Student: A glutamine sits on a strand in this site, with a leucine and a methionine nearby. What protein is it, and what faces it?

The target: MNADDPTWSKLCSLAELKEDALHPMEIDGIPVLVVNGRDKRLVIPRSCPHMANSLAEGAFDGHVLTCTKHLWQWSIDEGGEPVGMAEAPLLCYETLESNGELFCRAATELKYEHEDDDA

The starting nanobody: QVQLVETGGGLVQAGGSLRLSCAASGNISSFYTVGWYRQAPGKQRELVAAIIRGGIIVYADSVQGRFTISRDNAKNAVYLQMNSLTPEDTAVYFCNAFDISGRRVSPEDLYWGQGTQVTVSS

The two are predicted to dock like this:
């Protein structure tokens, strides 16, 4: 993949990301969360897949992200797959890392079913 | 296979205290998450408190400041100290454990105790 493709937007420098940390950010007005894990990095929506709650305030140990409202948990190492009590995976934005920069495709905000305007 | 057994439930006056214990047959220190859920009559089971690997502790908003979860690895047990109890705390309390080696929710990756009744009279 090539960062010159205009569908990629620069999100941040990799040097800005702290190890084992959550980084709330925006890309073109869309709120996202960079999950900078020990072994893997994901860019996800801030909303919990379960209910209206922000994952930016979640617990993260570098491997597992926990939403503290109902204790839904996801393995970041396995791309946001649910573990424990969670019943749905994390939605993930496409990412590209090039020349020390993190790029993201976020043409539309990824939303979970509970976030539908008519629901 | 791990078995979890809760004890310490009972009847208590409002404002009182109880301490629940959960004894495990397996090595509870190896689990990613251990904790307590409760279910009141006519309500869904809800999280009360949990300890996540690394010592991160989570409480439901409704119990924050009144309940304390702790773990004793030498005794292979998890405790829930419940203070300032109100009738709204009346429920069956379940011990729960989860091991990270499981990838998705399944009966083999999640362990539940049989439950212990807590009844708070006004």
């Amino acid at each position: 993949m090539n960062a010159d493709d205009p569908t990629w937007s620069k999100l941040c420098s990799l040097a800005e990301l702290k190890e084992d940390a959550l980084h709330p950010m925006e890309i073109d007005g869309i709120p996202v969360l960079v999950v900078n894990g020990r072994d893997k990095r994901l860019v996800i929506p801030r909303s919990c897949p379960h209910m209206a709650n922000s994952l930016a305030e979640g617990a993260f140990d570098g491997h597992v992200l926990t939403c503290t409202k109902h204790l839904w948990q996801w393995s970041i190492d396995e791309g946001g797959e649910p573990v424990g009590m969670a019943e749905a995976p994390l939605l993930c934005y496409e990412t590209l890392e090039s020349n020390g920069e993190l790029f993201c495709r976020a043409a539309t905000e990824l939303k979970y079913e509970h976030e539908d305007d008519d629901a | 296979q791990v078995q979890l057994v809760e004890t310490g439930g009972g009847l208590v006056q409002a404002g009182g205290s109880l301490r629940l214990s959960c004894a495990a047959s397996g090595n509870i220190s190896s689990f990613y998450t251990v904790g307590w859920y409760r279910q009141a009559p006519g309500k869904q089971r809800e999280l009360v408190a949990a300890i996540i690997r690394g010592g991160i502790i989570v409480y439901a908003d409704s119990v924050q400041g009144r309940f304390t979860i702790s773990r004793d690895n030498a005794k292979n047990a998890v405790y829930l100290q419940m203070n300032s109890l109100t009738p709204e705390d009346t429920a069956v309390y379940f011990c729960n454990a989860f091991d990270i080696s499981g990838r998705r929710v399944s009966p083999e990756d999640l362990y539940w105790g049989q439950g212990t009744q807590v009844t708070v009279s006004s």

Tutor: That is Q73 of the methanesulfonate monooxygenase ferredoxin subunit from Pseudomonadota, numbering each chain sequentially. The nanobody meets the site with its CDR loops and some framework. All structures and outcomes here come from computation, not from experiment.

Student: What does V58→S + R104→G do? In CDR2, V58 touches target T68 and L71, while R104 in CDR3 forms a salt bridge with target E81.

Tutor: Predicted affinity is about unchanged, so the starting design remains the current lead. S58 hydrogen-bonds to the target's T68 backbone and binder T33 reaches target L71, perhaps offsetting the lost contacts.

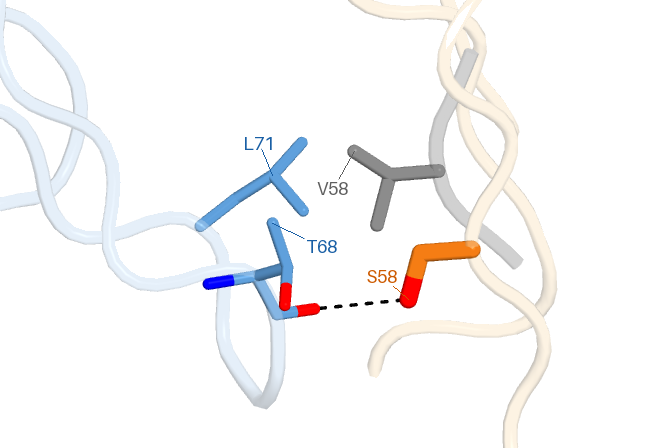
V58→S beside target T68 and L71, with the old side chain gray, the new one orange and target residues blue. Dashes in these pictures mark polar contacts in a single prediction; the description keeps to bonds found in a majority of the models.

Student: And T33→E + R103→D? T33 in CDR1 hydrogen-bonds to target Q73, and R103 in CDR3 pairs with target E78.

Tutor: Predicted affinity falls sharply, and no reliable pose emerges. Adding carboxylates near an acidic surface probably brings repulsion.

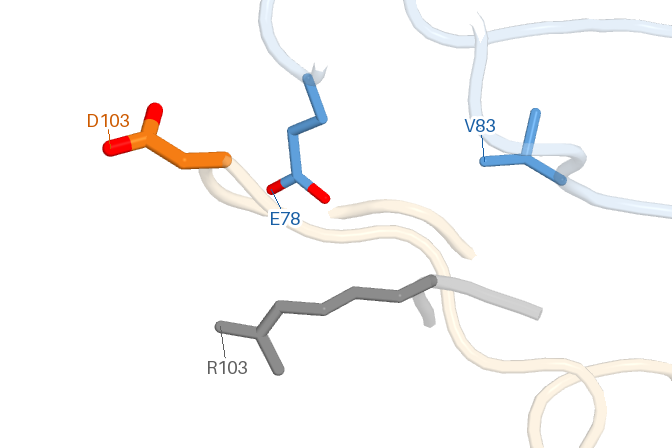
R103→D overlaid on the earlier pose, near target E78 and V83.

Student: What about I52→W + I100→L? I52 in CDR2 rests against target T66, and I100 in CDR3 grazes target V64.

Tutor: This variant is expected to be a much weaker binder, and its placement is uncertain. Tryptophan may be too bulky there, though neither substitution is isolated.

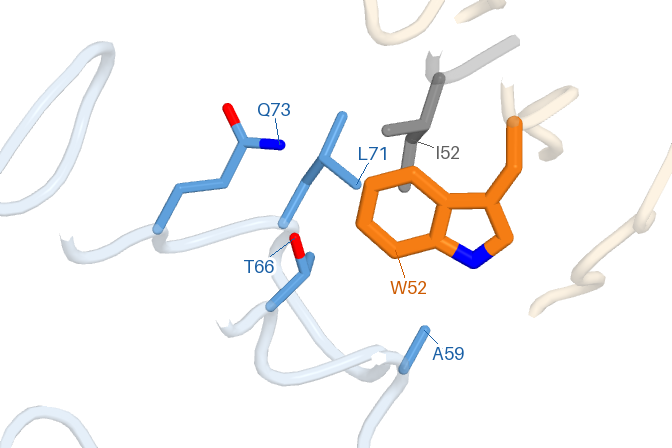
I52→W among target A59, T66, L71 and Q73.

Student: Y32→F + I52→N changes that isoleucine too, along with a CDR1 tyrosine that hydrogen-bonds to target D61 and touches V64. What happens?

Tutor: It is computed to be strongly unfavorable, with no dependable pose. Losing the hydroxyl, making position 52 polar, or both could be responsible.

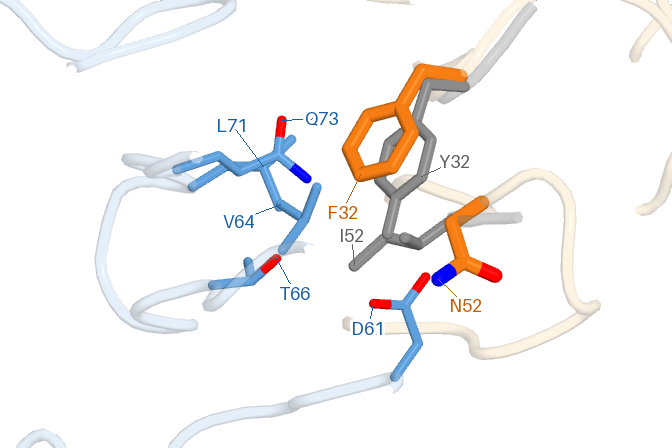
Y32→F + I52→N overlaid on the earlier pose, with target D61, V64 and T66.

Student: How does R104→Q + L110→E fare? R104 pairs with target E81, and L110 in CDR3 lies against target G84 and M85.

Tutor: Predicted affinity decreases greatly. The pose is unresolved, but a charge facing methionine is a plausible cost.

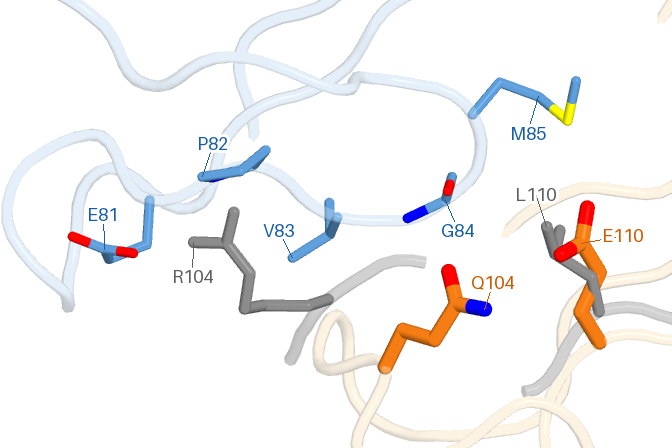
R104→Q + L110→E overlaid on the earlier pose, near target E81, G84 and M85.

Student: And Y32→R + R104→K, replacing the partners of target D61 and E81?

Tutor: The pair is predicted to weaken binding, and the placement is unreliable. Lysine keeps the charge, so suspicion leans toward the lost ring.

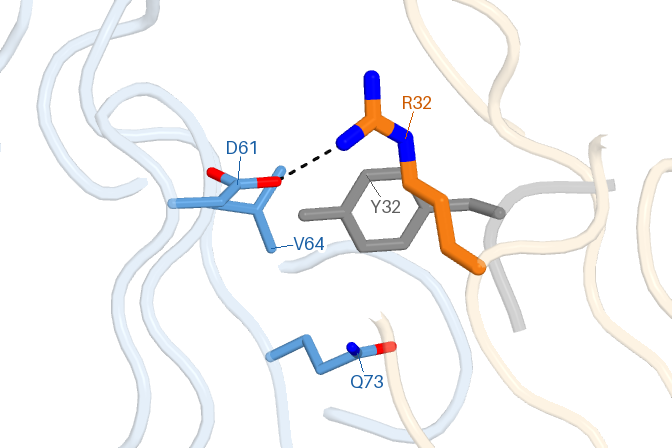
Y32→R beside target D61, V64 and Q73.

Student: What of I100→S + R104→S, at the light contact with target V64 and the E81 salt bridge?

Tutor: Predicted affinity holds about level, and the current lead stays. Neither serine keeps a steady contact, and target L71 trades binder V58 for T33. That salt bridge looks dispensable, as exposed ones often are.

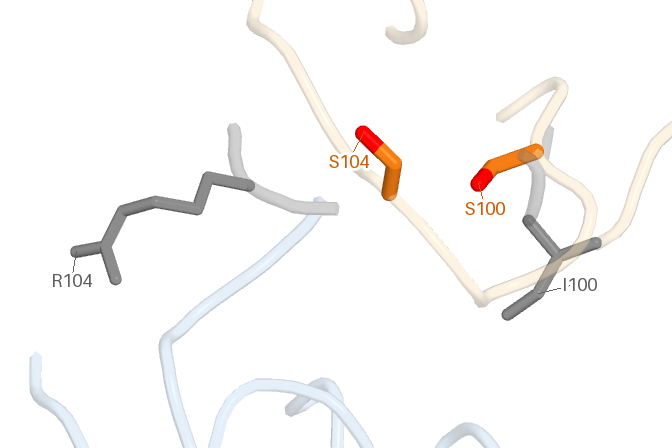
I100→S + R104→S, with the old binder overlaid on the new pose.

Student: What does R103→G do alone, given the arginine's pairing with target E78?

Tutor: It is computed to be roughly neutral and is not kept. Glycine makes no lasting contact, so this bridge also seems to add little.

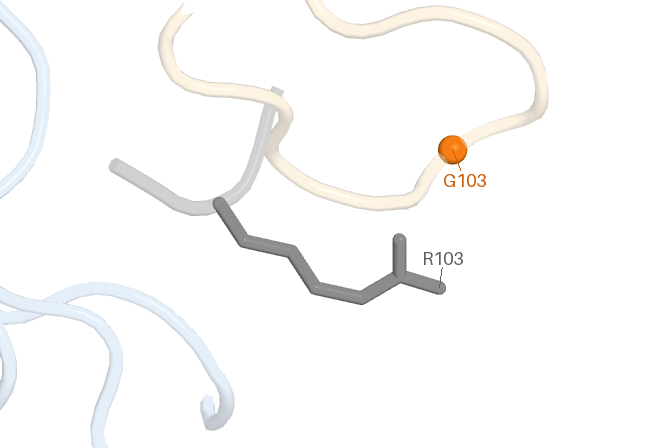
R103→G, with the old binder overlaid on the new pose.

Student: And Y32→R alone, where tyrosine meets target D61 and V64?

Tutor: Predicted affinity falls. R32 only brushes D61, the pose shifts, and binder I56 leaves target A59. An opposite charge apparently cannot replace the ring's fit.

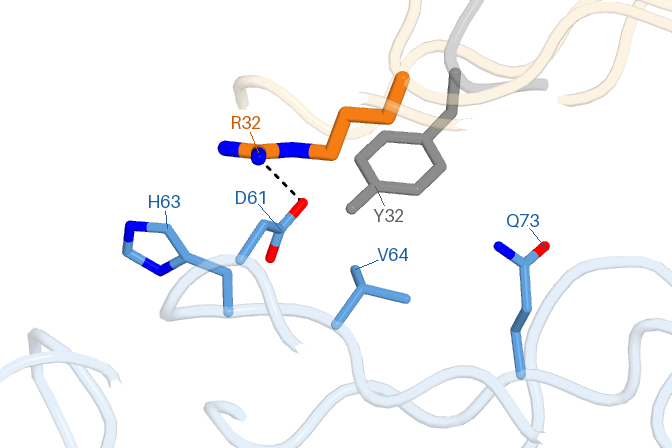
Y32→R with target D61, H63, V64 and Q73.

Student: What about F98→R + L110→Y? F98 in CDR3 covers target Q73, V83 and G84, and L110 meets target G84 and M85.

Tutor: This is predicted to weaken binding greatly. Without a trustworthy pose, contacts cannot tell us which substitution is at fault.

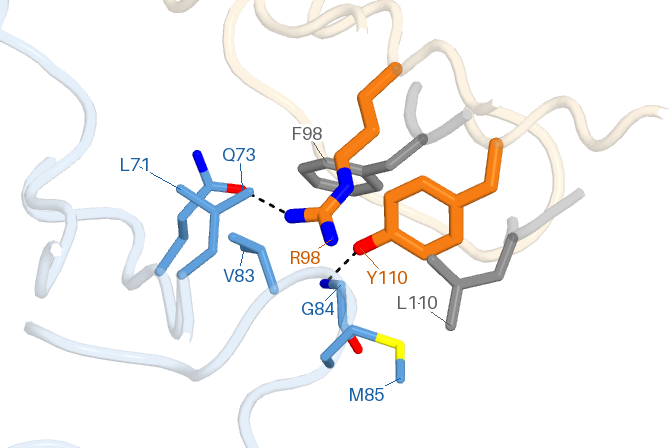
F98→R + L110→Y near target Q73, V83, G84 and M85.

Student: What about Y32→H + R53→Y? Y32 meets target D61 and V64, while R53 in CDR2 just grazes that aspartate.

Tutor: Predicted affinity rises, and this becomes the current lead. H32 keeps target V64 and hydrogen-bonds to Q73. Y53 lies along target A59, F60 and D61, hydrogen-bonding to the F60 and D61 backbone. Binder R103 gains a salt bridge to target D39, while I56 loses target A59. Both rings combine packing with polar bonds, so either may help.

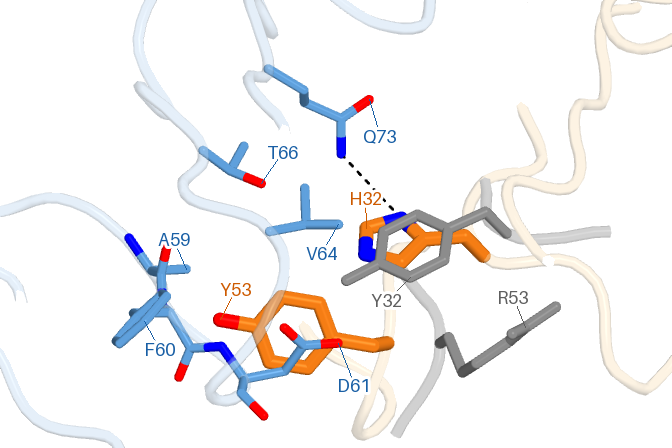
Y32→H + R53→Y with target A59, F60, D61, V64 and Q73.

Student: From there, what does Y53→L + R103→N do? Y53 has those loop contacts, and R103 now pairs with target D39 and D77.

Tutor: It is computed to be unfavorable. L53 hardly reaches target D61, N103 touches target H63, and R104 pairs with target E78. Since R103 was dispensable earlier, losing the tyrosine is the likelier cause.

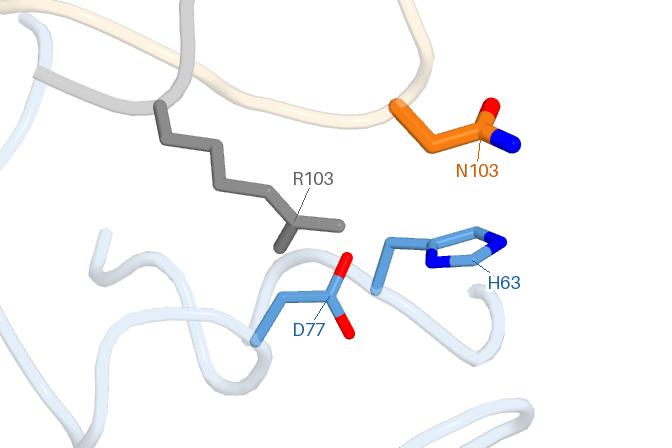
R103→N near target H63 and D77, with the old binder overlaid on the new pose.

Student: And I52→L, at the contact with target T66?

Tutor: Predicted affinity decreases. L52 moves to target A59 and the pose shifts. Framework Y37 and R45 reach target Q73 and M85, but binder T33, L47 and A50 lose target Q73, H70 and L71, respectively. Isoleucine's branching probably helps seat the binder.

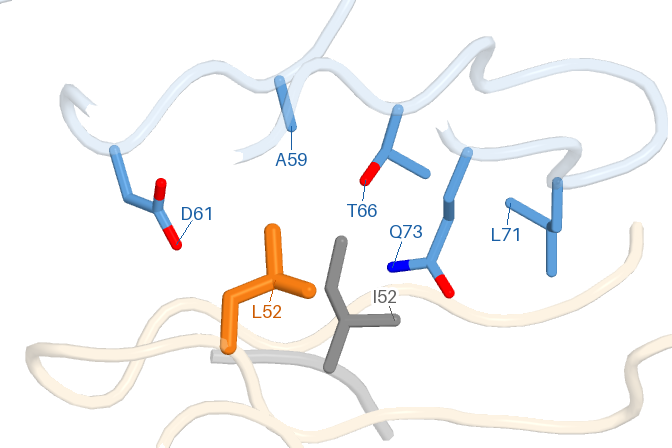
I52→L among target A59, T66, L71 and Q73.

Student: How about T33→L + I100→S? T33 bonds to target Q73, and I100 now sits against target V64.

Tutor: This variant is expected to be a weaker binder. L33 touches target L71 instead, and F98 loses target G84. New hydrogen bonds from S100 to target D61 and from H32 to target T66 apparently do not make up for the one lost to Q73.

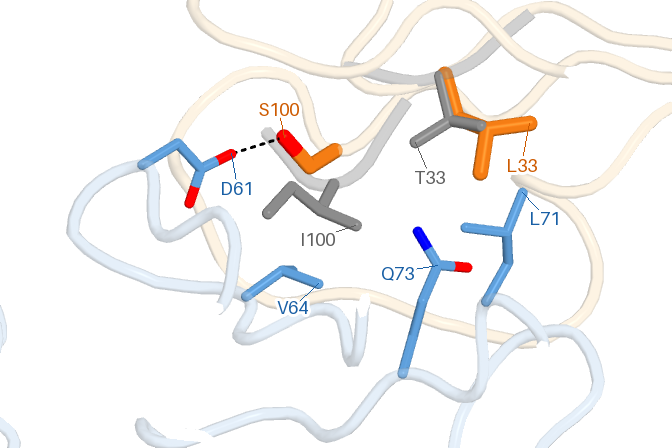
T33→L + I100→S near target D61, V64, L71 and Q73, with the old binder overlaid on the new pose.

Student: And T33→V alone, at that same hydrogen bond?

Tutor: Predicted affinity falls steeply. V33 only skims target L71 and Q73, and L71 trades binder V58 for I52. Valine has nearly threonine's shape, which points to the missing hydroxyl.

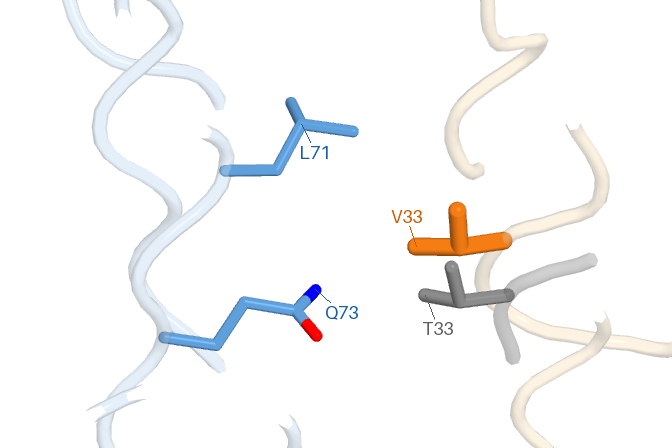
T33→V beside target L71 and Q73.

Student: What does F98→R + L110→I do? F98 covers target Q73, V83 and G84, and L110 now only brushes target G84 and M85.

Tutor: It is predicted to strengthen binding greatly and becomes the current lead. R98 hydrogen-bonds to target Q73 and the L71 backbone and lies against M85, while I110 meets target G84. Binder I52 and I100 gain contact with target L71 and Q73, and the G102 backbone bonds to target S75. Arginine may satisfy polar groups that phenylalanine cannot. Its earlier pairing with Y110 fared very differently, so the residue at 110, or the presence of H32 and Y53, probably matters.

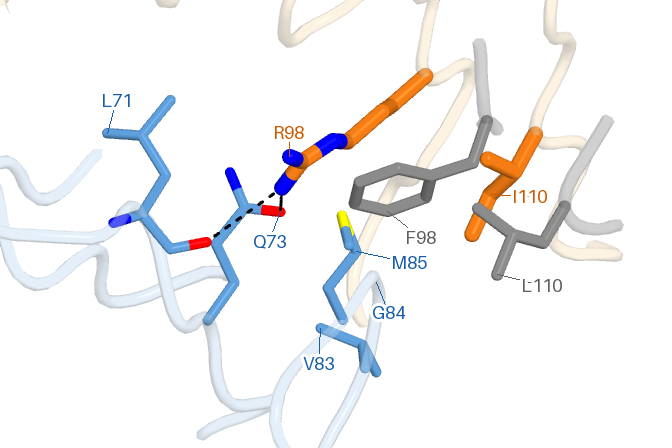
F98→R + L110→I with target L71, Q73, G84 and M85.

Student: And E108→N? This CDR3 glutamate touches target V83 and hydrogen-bonds to the G84 backbone.

Tutor: Predicted affinity increases, making this the current lead. N108 has the same contacts, so they don't explain the gain. Shedding a negative charge near an acidic target may help.

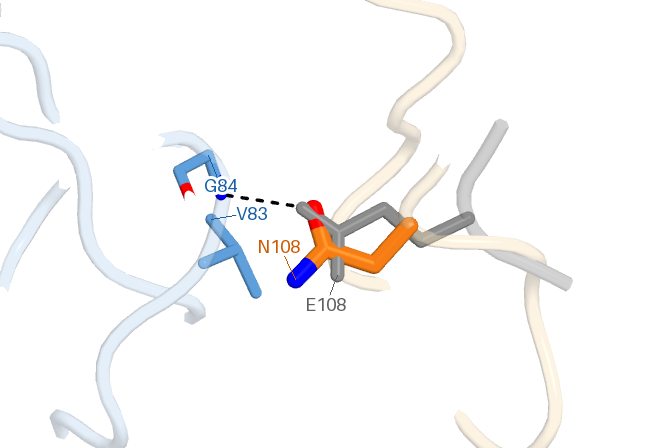
E108→N beside target V83 and G84.

Student: What about T33→W + G102→N? T33 bonds to target Q73, and the backbone of G102 in CDR3 bonds to target S75.

Tutor: It is computed to be strongly unfavorable, leaving no credible pose. Tryptophan may crowd Q73, and asparagine may disturb a turn that glycine allows.

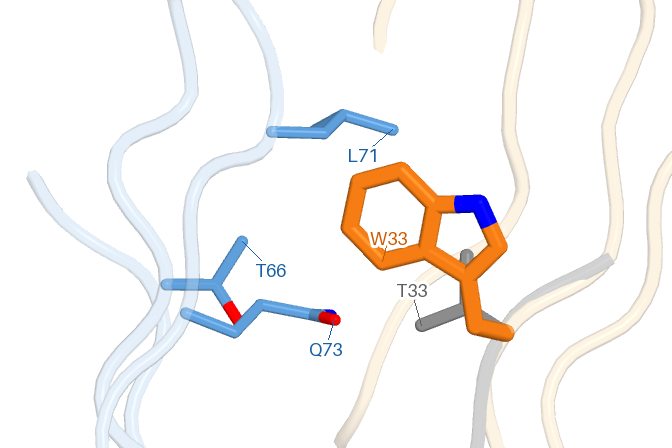
T33→W overlaid on the earlier pose, with target T66, L71 and Q73.

Student: Which design comes out best overall?

Tutor: The one carrying Y32→H + R53→Y + F98→R + E108→N + L110→I, which is expected to be a much stronger binder than the start.

Its sequence: QVQLVETGGGLVQAGGSLRLSCAASGNISSFHTVGWYRQAPGKQRELVAAIIYGGIIVYADSVQGRFTISRDNAKNAVYLQMNSLTPEDTAVYFCNARDISGRRVSPNDIYWGQGTQVTVSS

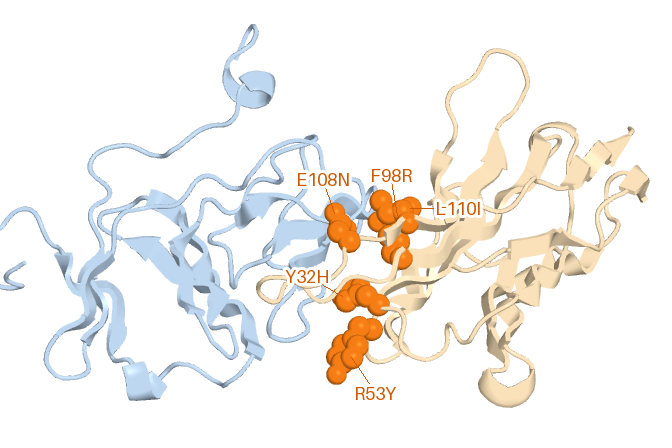
The final complex, with the target pale blue, the binder pale orange and substituted side chains as orange spheres.

Student: So what does this target want from a binder?

Tutor: The predictions favor hydrogen-bonding partners around target Q73: binder H32, the small hydroxyl-bearing T33, and R98 in company with I110. Around them, they favor nonpolar packing, with I52 near target A59 and L71, an aromatic Y53 against target D61, and I110 and framework W112 against target M85. Neutral N108 suits the target's V83 and G84.

They disfavor losing the hydroxyl at binder position 33, reshaping 52 or placing arginine at 32. Added acids and tyrosine at 110 also look risky, though they appear only in paired substitutions. The starting salt bridges from R103 and R104 seem to matter little.